# Recognition of a YD repeat-containing protein by a helical minibinder

The surface covered by the binder, on a YD repeat-containing protein from Caenispirillum bisanense, comprised a stretch of β-strands, a partly hydrophobic loop beside them, and the loop at the C-terminal end of the chain. The binder, a 63-residue miniprotein, laid its first helix across this surface, while its second and third helices approached the hydrophobic loop and the adjoining strand. All structures and binding effects described here were computed, and none was measured.

Target sequence: MSDTAPPAPVSIAVPAGGCIRHFVTYSGIRLPLKLVTPLEDDQLDNRNTFFRGTFDALDRLVACEKLVYGTVELTHRYAYHGDGTILARAEVTGPDGEIKVIAFDETGAPAAG

Starting binder sequence: QNWGEYAYYFAQIIFQDYLDNRDGPKKRMIESLLADDDDDDDEDDEELFRRLFRKILQRLQQQ

Folding the sequences together gives this model.
Amino acid sequence: MSDTAPPAPVSIAVPAGGCIRHFVTYSGIRLPLKLVTPLEDDQLDNRNTFFRGTFDALDRLVACEKLVYGTVELTHRYAYHGDGTILARAEVTGPDGEIKVIAFDETGAPAAG
Amino acid sequence: QNWGEYAYYFAQIIFQDYLDNRDGPKKRMIESLLADDDDDDDEDDEELFRRLFRKILQRLQQQ
Repeated sequence: MSDTAPPAPVSIAVPAGGCIRHFVTYSGIRLPLKLVTPLEDDQLDNRNTFFRGTFDALDRLVACEKLVYGTVELTHRYAYHGDGTILARAEVTGPDGEIKVIAFDETGAPAAG
Repeated sequence: QNWGEYAYYFAQIIFQDYLDNRDGPKKRMIESLLADDDDDDDEDDEELFRRLFRKILQRLQQQ
């Protein structure tokens, strides 16, 4: 019961050596989302919509949240094959809020589900 | 390979961003993706979404 309605608290654990960064939007048609146009913390108060990315110590995007009016509207979680940059798994929010899993083979293509 | 499910999901998130701000960057992205297709002046949102989905799927399958 706070005095204000701040952006949703971070509920995604930051991996050891990782960090959180904020961005205006994403580009392209591939997962993990390519977050673009970095935002500093003092730029967030003036925006209704932005993206919050959680990165691991290898600078890989492991979680992505779209915030709209202080509410998380979209959440992705990403896992990779080994220590590389090829996705192994994406957990994404479906149309009714359920979590959907997309698995990827070692070439980065979606595997049969 | 299951590019169909992937493309459908990606079309949904692009299209939702477009619906949230019809004059924003996703309008331009959609127009760019669909530049090769004939326009239908009476196209509604559902028809536009289906065109977007088919184009994304086509691009992903050509890789």

Each variant was made from, and compared with, the best design up to that point, here called the template.

## The binder's N-terminus and the target's terminal loop

In the starting design, binder Asn2 formed a backbone-to-backbone hydrogen bond with target Pro110. Replacing it with proline, N2P, was predicted to stabilize the complex, and this variant became the template. The hydrogen bond gave way to nonpolar contact with Pro110. Proline has no amide hydrogen to donate, but it suits the start of a helix, and its rigid ring probably offered a good partner for the target's own proline.

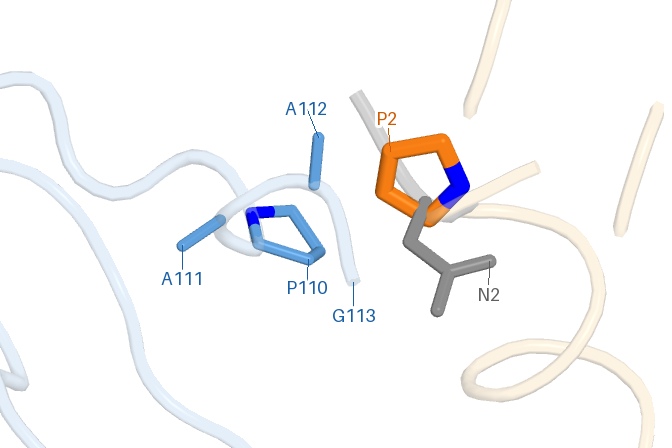
N2P near target Pro110, Ala111 and Ala112, with the old side chain in gray, the new one in orange and target residues in blue. In every panel, a dashed line is a polar contact in that particular model; the description keeps to bonds found in a majority of the models.

The neighboring binder residue, Trp3, lay against target Ala109 and Pro110. With W3Y, computed binding went down, and the change was not kept. Tyrosine still reached Pro110 but no longer Ala109, suggesting that the smaller ring covered this loop less fully than the indole.

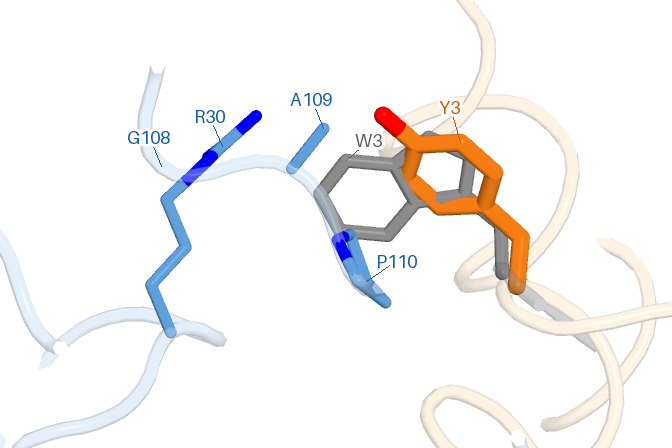
W3Y beside target Ala109 and Pro110.

## Helix 1, from the strands to the terminal loop

Y9F removed the hydroxyl from binder Tyr9, which hydrogen-bonded to target His76 and rested against His76 and Val92. The variant was predicted to bind more weakly and was set aside. Phenylalanine kept Val92 but left His76 for target Leu31, Lys100 and Ile102, while binder Ile13 lost touch with target Leu74. The hydroxyl had probably held the ring in place, and the new nonpolar contacts did not make up for it.

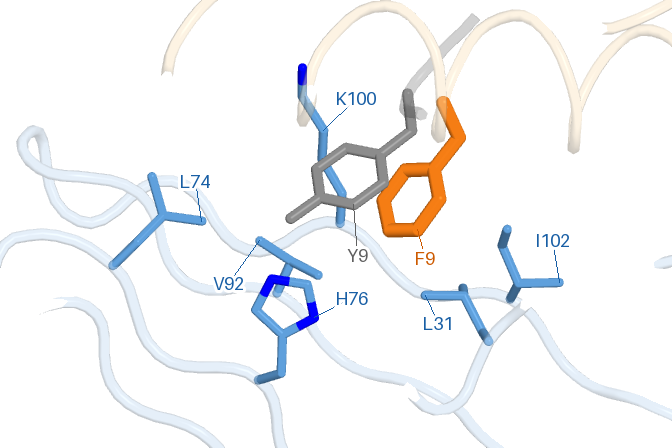
Y9F among target Leu31, His76, Val92, Lys100 and Ile102.

Binder Ile14, which touched target Tyr26, was enlarged in I14Y. This was predicted to destabilize the complex severely, and the template stayed as it was. No reliable binding arrangement emerged, so the new contacts could not be assessed. A long, rigid aromatic side chain may simply have had no room beside Tyr26.

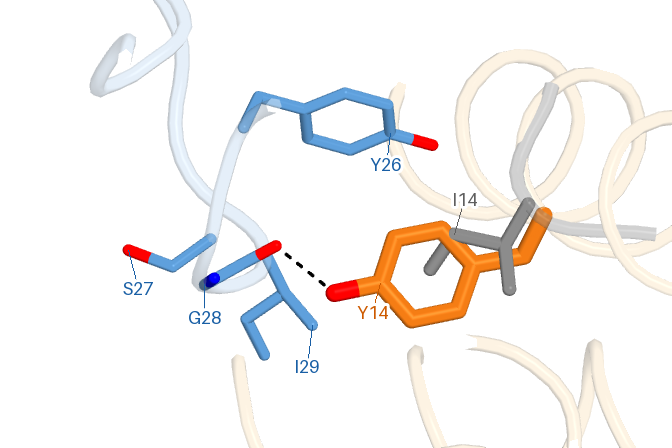
I14Y near target Tyr26, Ser27, Gly28 and Ile29.

W3V put a small, branched residue in place of binder Trp3, the partner of target Ala109 and Pro110. Computed binding fell sharply, and tryptophan was retained. Valine only grazed Pro110, and the binder moved on the target. The order of tryptophan, tyrosine and valine suggested that a broad ring at this position helped seat the end of the helix.

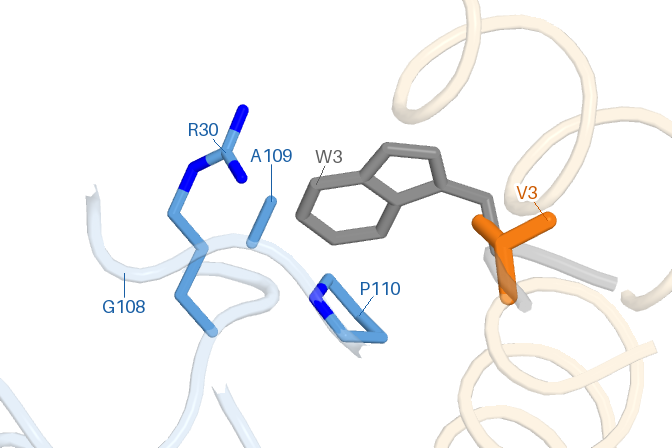
W3V beside target Ala109 and Pro110.

## Helices 2 and 3 at the hydrophobic loop

K26F/L60I altered two helices at once. Binder Lys26 had hydrogen-bonded to target Thr25 and to the backbone of Tyr26, and had also lain along Tyr26; binder Leu60 had touched target Ile29 and Arg30. The pair was predicted to impair binding greatly and was discarded. The complex could not be modelled with confidence. Phenylalanine cannot supply lysine's side-chain hydrogen bonds, and β-branching could have disturbed the fit at position 60, but the two effects were not separated.

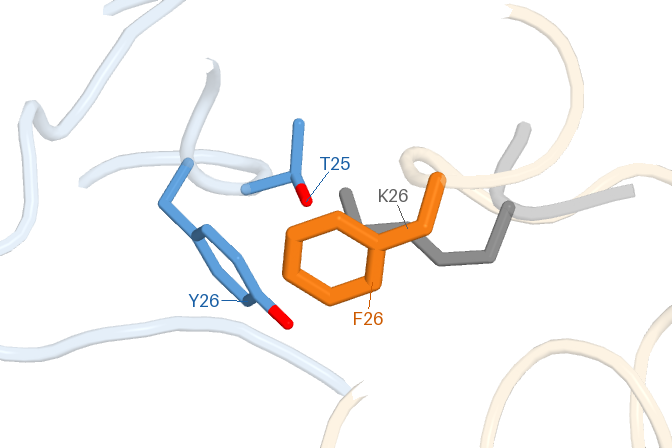
K26F near target Thr25 and Tyr26, with the variant laid onto the earlier design's pose.

## The strand surface around target His76

Y9W exchanged binder Tyr9, with its hydrogen bond to target His76 and its contact with Val92, for a larger ring. The change was predicted to weaken binding and was not adopted. Tryptophan lost His76 and lay against Val92, Lys100 and Ile102, much as phenylalanine had.

Elsewhere, binder Tyr6 gained a hydrogen bond to the backbone of target Ile29, and binder Leu33 reached that same residue. However, binder Phe10 lost target Gly28, and binder Asp20 came close to the like charge of target Glu73. Both substitutions at position 9 thus pointed to the value of tyrosine's bond with His76.

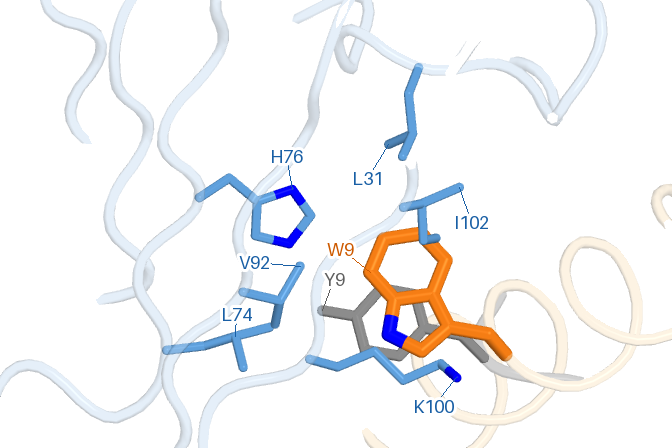
Y9W among target His76, Val92, Lys100 and Ile102.

## Helix 2 beside target Gly28

Binder Met29, whose only partner was target Gly28, became histidine in M29H. The variant was predicted to bind more tightly and took over as the template, now carrying N2P/M29H. Histidine lay against target Tyr26 and Ser27 and hydrogen-bonded to the backbone of Gly28. Binder Pro25 also came into contact with target Thr25, and binder Leu33 with target Ile29. Because glycine leaves its backbone accessible, a flat ring with a polar edge probably suited this spot better than a flexible thioether.

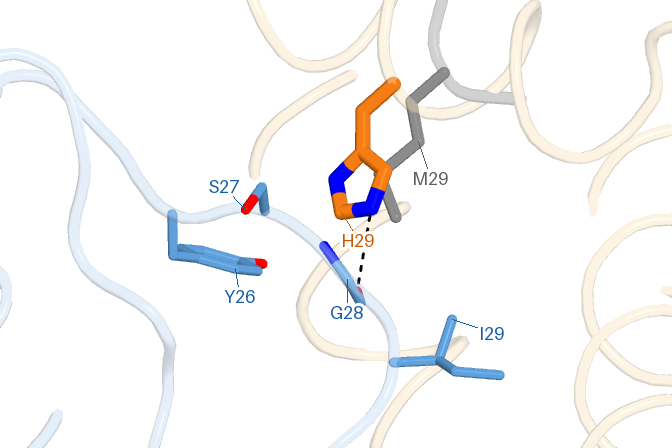
M29H beside target Tyr26, Ser27 and Gly28.

## Along helices 1 and 2

W3Y was made again on the new template, where binder Trp3 still covered target Ala109 and Pro110. It was again predicted to impair binding and was left out. As before, tyrosine touched only Pro110, so the histidine in helix 2 had apparently not altered the preference at this site.

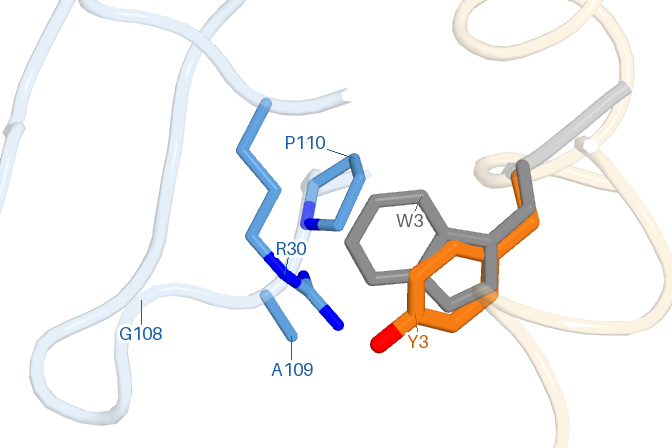
W3Y on the His29 template, beside target Ala109 and Pro110.

S32E introduced a negative charge at binder Ser32, which had no lasting contact with the target. Computed binding was essentially unchanged, and serine stayed. Glutamate found no steady partner either, as expected for a position outside the interface.

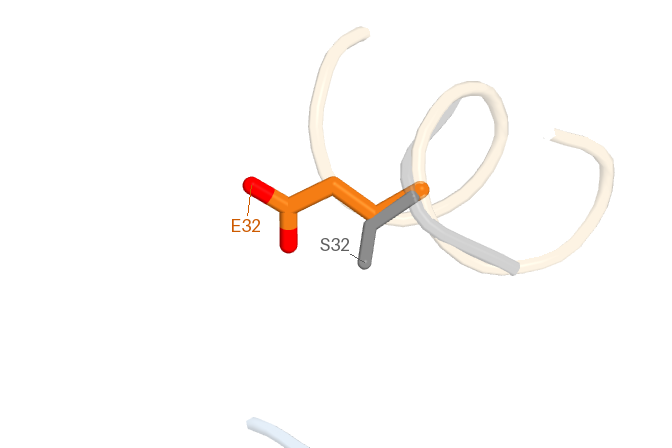
S32E, with no target residue close enough to be drawn.

Binder Ile13 touched target Tyr26 and Leu74 and hydrogen-bonded to Tyr26 through its own backbone. Its replacement by an isomer, I13L, left predicted binding about the same and was not carried forward. Leucine kept both neighbors and added target Leu33, but the hydrogen bond disappeared. The gain and the loss may have roughly cancelled.

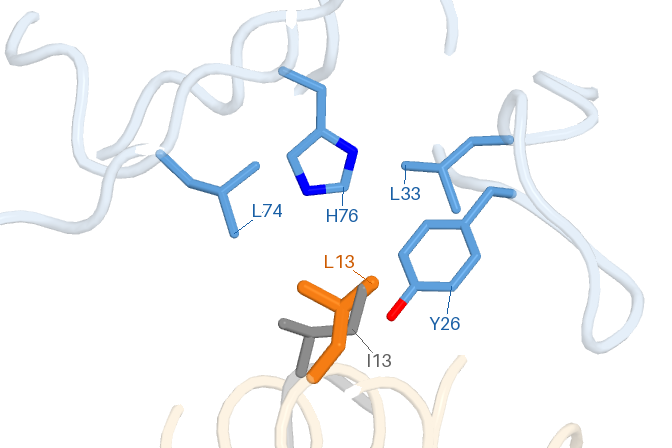
I13L among target Tyr26, Leu33 and Leu74.

## Around target Thr25, Tyr26 and Ile29

P25V/I56F changed binder Pro25, which rested on target Thr25, and binder Ile56, which rested on target Ile29. Together they were predicted to destabilize the complex strongly, and neither was kept. No dependable placement of the binder was found. Losing proline might have loosened the start of helix 2, or phenylalanine might have crowded Ile29; this variant could not distinguish the two.

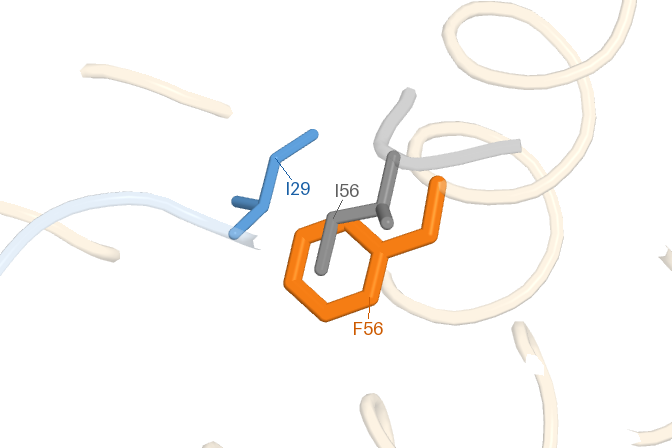
I56F beside target Ile29.

D17Y replaced binder Asp17, which hydrogen-bonded to target Tyr26 and formed a salt bridge with target Lys66. Computed binding dropped steeply, so aspartate remained. The position of the binder became uncertain. Tyrosine removed the charge facing Lys66 and added considerable bulk, and either could have disrupted this compact polar cluster.

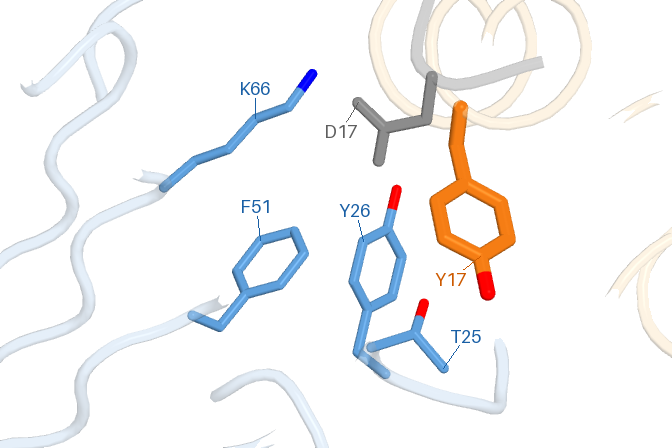
D17Y near target Tyr26, Phe51 and Lys66, with the variant laid onto the earlier design's pose.

## The target's two loops

W3Y/F10I reduced the size of two aromatic residues in helix 1. Binder Trp3 had covered target Ala109 and Pro110, while binder Phe10 had touched target Tyr26, Gly28, Ile29, Arg30, Leu31 and Leu33. The combination was predicted to improve binding, and both changes entered the template.

Tyr3 again touched only Pro110, and Ile10 confined itself to target Ile29 and Leu31. Binder Pro2 gained target Ala111, while binder Ile13 lost target Leu74. Since W3Y alone had lowered computed binding on the same template, the benefit could be traced to F10I, at least in the presence of Tyr3. The shrinking set of contacts did not explain it, although a compact aliphatic group may have fitted the loop with less strain.

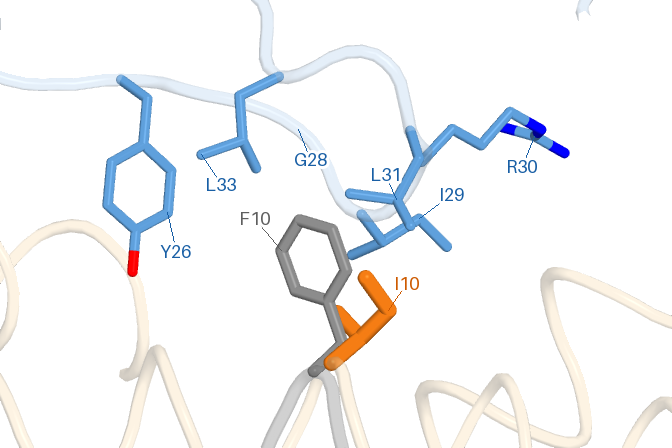
F10I against the target segment from Tyr26 to Leu33, including Ile29 and Leu31.

H29S shortened binder His29, which lay along target Tyr26, Ser27 and Gly28 and hydrogen-bonded to the Gly28 backbone. The variant was predicted to bind far more weakly, and histidine was retained. Serine made no persistent contact. Binder Pro25 and Lys26 both lost their hold on target Thr25, and binder Ile13 regained target Leu74 but lost its hydrogen bond to Tyr26. Polarity alone was evidently insufficient: the side chain probably needed histidine's reach to hold helix 2 against the target.

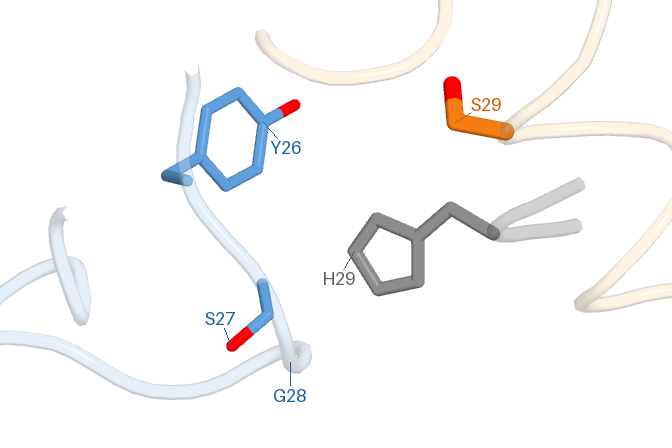
H29S beside target Tyr26, Ser27 and Gly28.

I10R placed a charged residue at binder Ile10, which sat against target Ile29 and Leu31. Computed binding went down, and the template kept isoleucine. Arginine preserved both contacts and added a hydrogen bond to the Ile29 backbone. Binder Ile13 again traded its bond to Tyr26 for contact with Leu74, binder Asp17 settled against target Tyr26, and binder Arg59 gained a backbone hydrogen bond with target Arg30. The cost of partly burying a flexible, charged group among hydrophobic residues probably outweighed these additions.

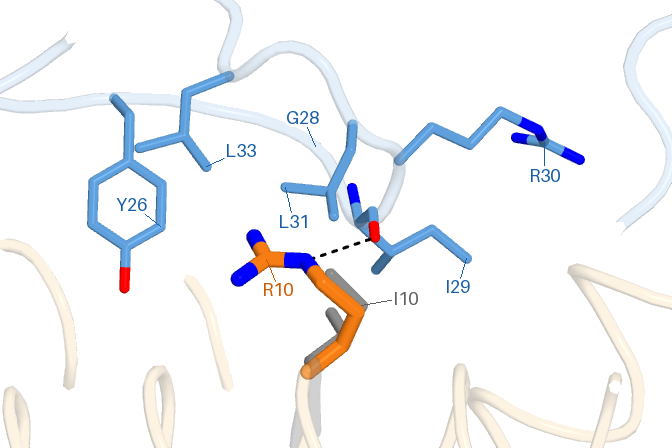
I10R near target Ile29, Arg30 and Leu31.

## The polar cluster at target Tyr26 and Lys66

I14N/D17Q introduced two neutral amides. Binder Ile14 had touched target Tyr26, and binder Asp17 had bonded to both Tyr26 and Lys66. The pair was predicted to destabilize the complex and was not adopted.

Asn14 and Gln17 both touched Tyr26, but the hydrogen bond from position 17 to Tyr26 was gone, and the salt bridge with Lys66 became an ordinary hydrogen bond. Binder Tyr6 gained target Ile102, whereas binder Pro25 and Lys26 lost Thr25 and binder His29 lost Tyr26. Removing the charge was a plausible cause, consistent with D17Y, but the more polar residue at position 14 could also have contributed.

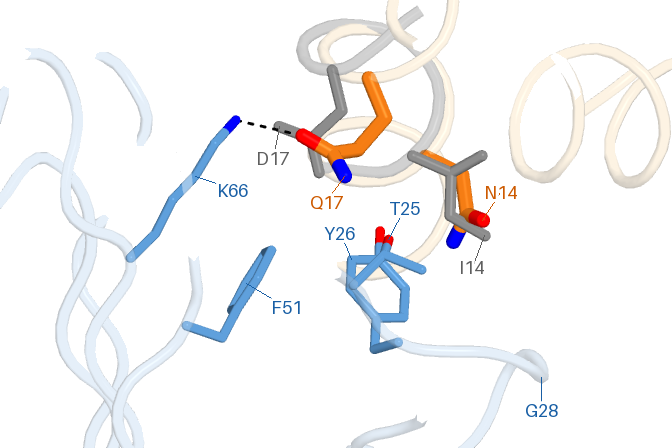
I14N/D17Q near target Thr25, Tyr26 and Lys66.

## What the surface asked of a binder

The best design carried N2P/W3Y/F10I/M29H. It was predicted to bind far more tightly than the starting design, and its interface was modelled with confidence.

Final binder sequence: QPYGEYAYYIAQIIFQDYLDNRDGPKKRHIESLLADDDDDDDEDDEELFRRLFRKILQRLQQQ

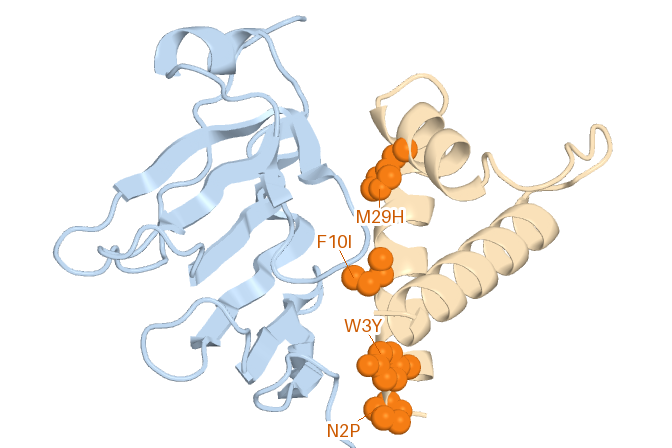
The final complex, with the target in pale blue, the binder in pale orange and the side chains that differ from the start as orange spheres.

At the target's terminal loop, the predictions favored proline at binder position 2 and an aromatic ring at position 3, where tryptophan outperformed tyrosine when compared directly. Along helix 1 they favored Tyr9 for its bond to target His76, a compact hydrophobic residue at position 10 against target Ile29 and Leu31, and Asp17 between target Tyr26 and Lys66. In helix 2 they favored histidine at position 29, long enough to reach the Gly28 backbone. Position 13 accepted isoleucine or leucine, and position 32 tolerated a negative charge.

Binder Tyr6 and Asp20 also contributed contacts but were never varied. Binder Pro25, Lys26, Ile56 and Leu60 were changed only in pairs, so their individual importance remained uncertain. The predictions argued against valine at position 3 or serine at 29, phenylalanine or tryptophan at 9, arginine at 10, and a bulky tyrosine at 14 or 17. Overall, they favored well-fitting side chains and well-placed polar bonds over a longer list of contacts.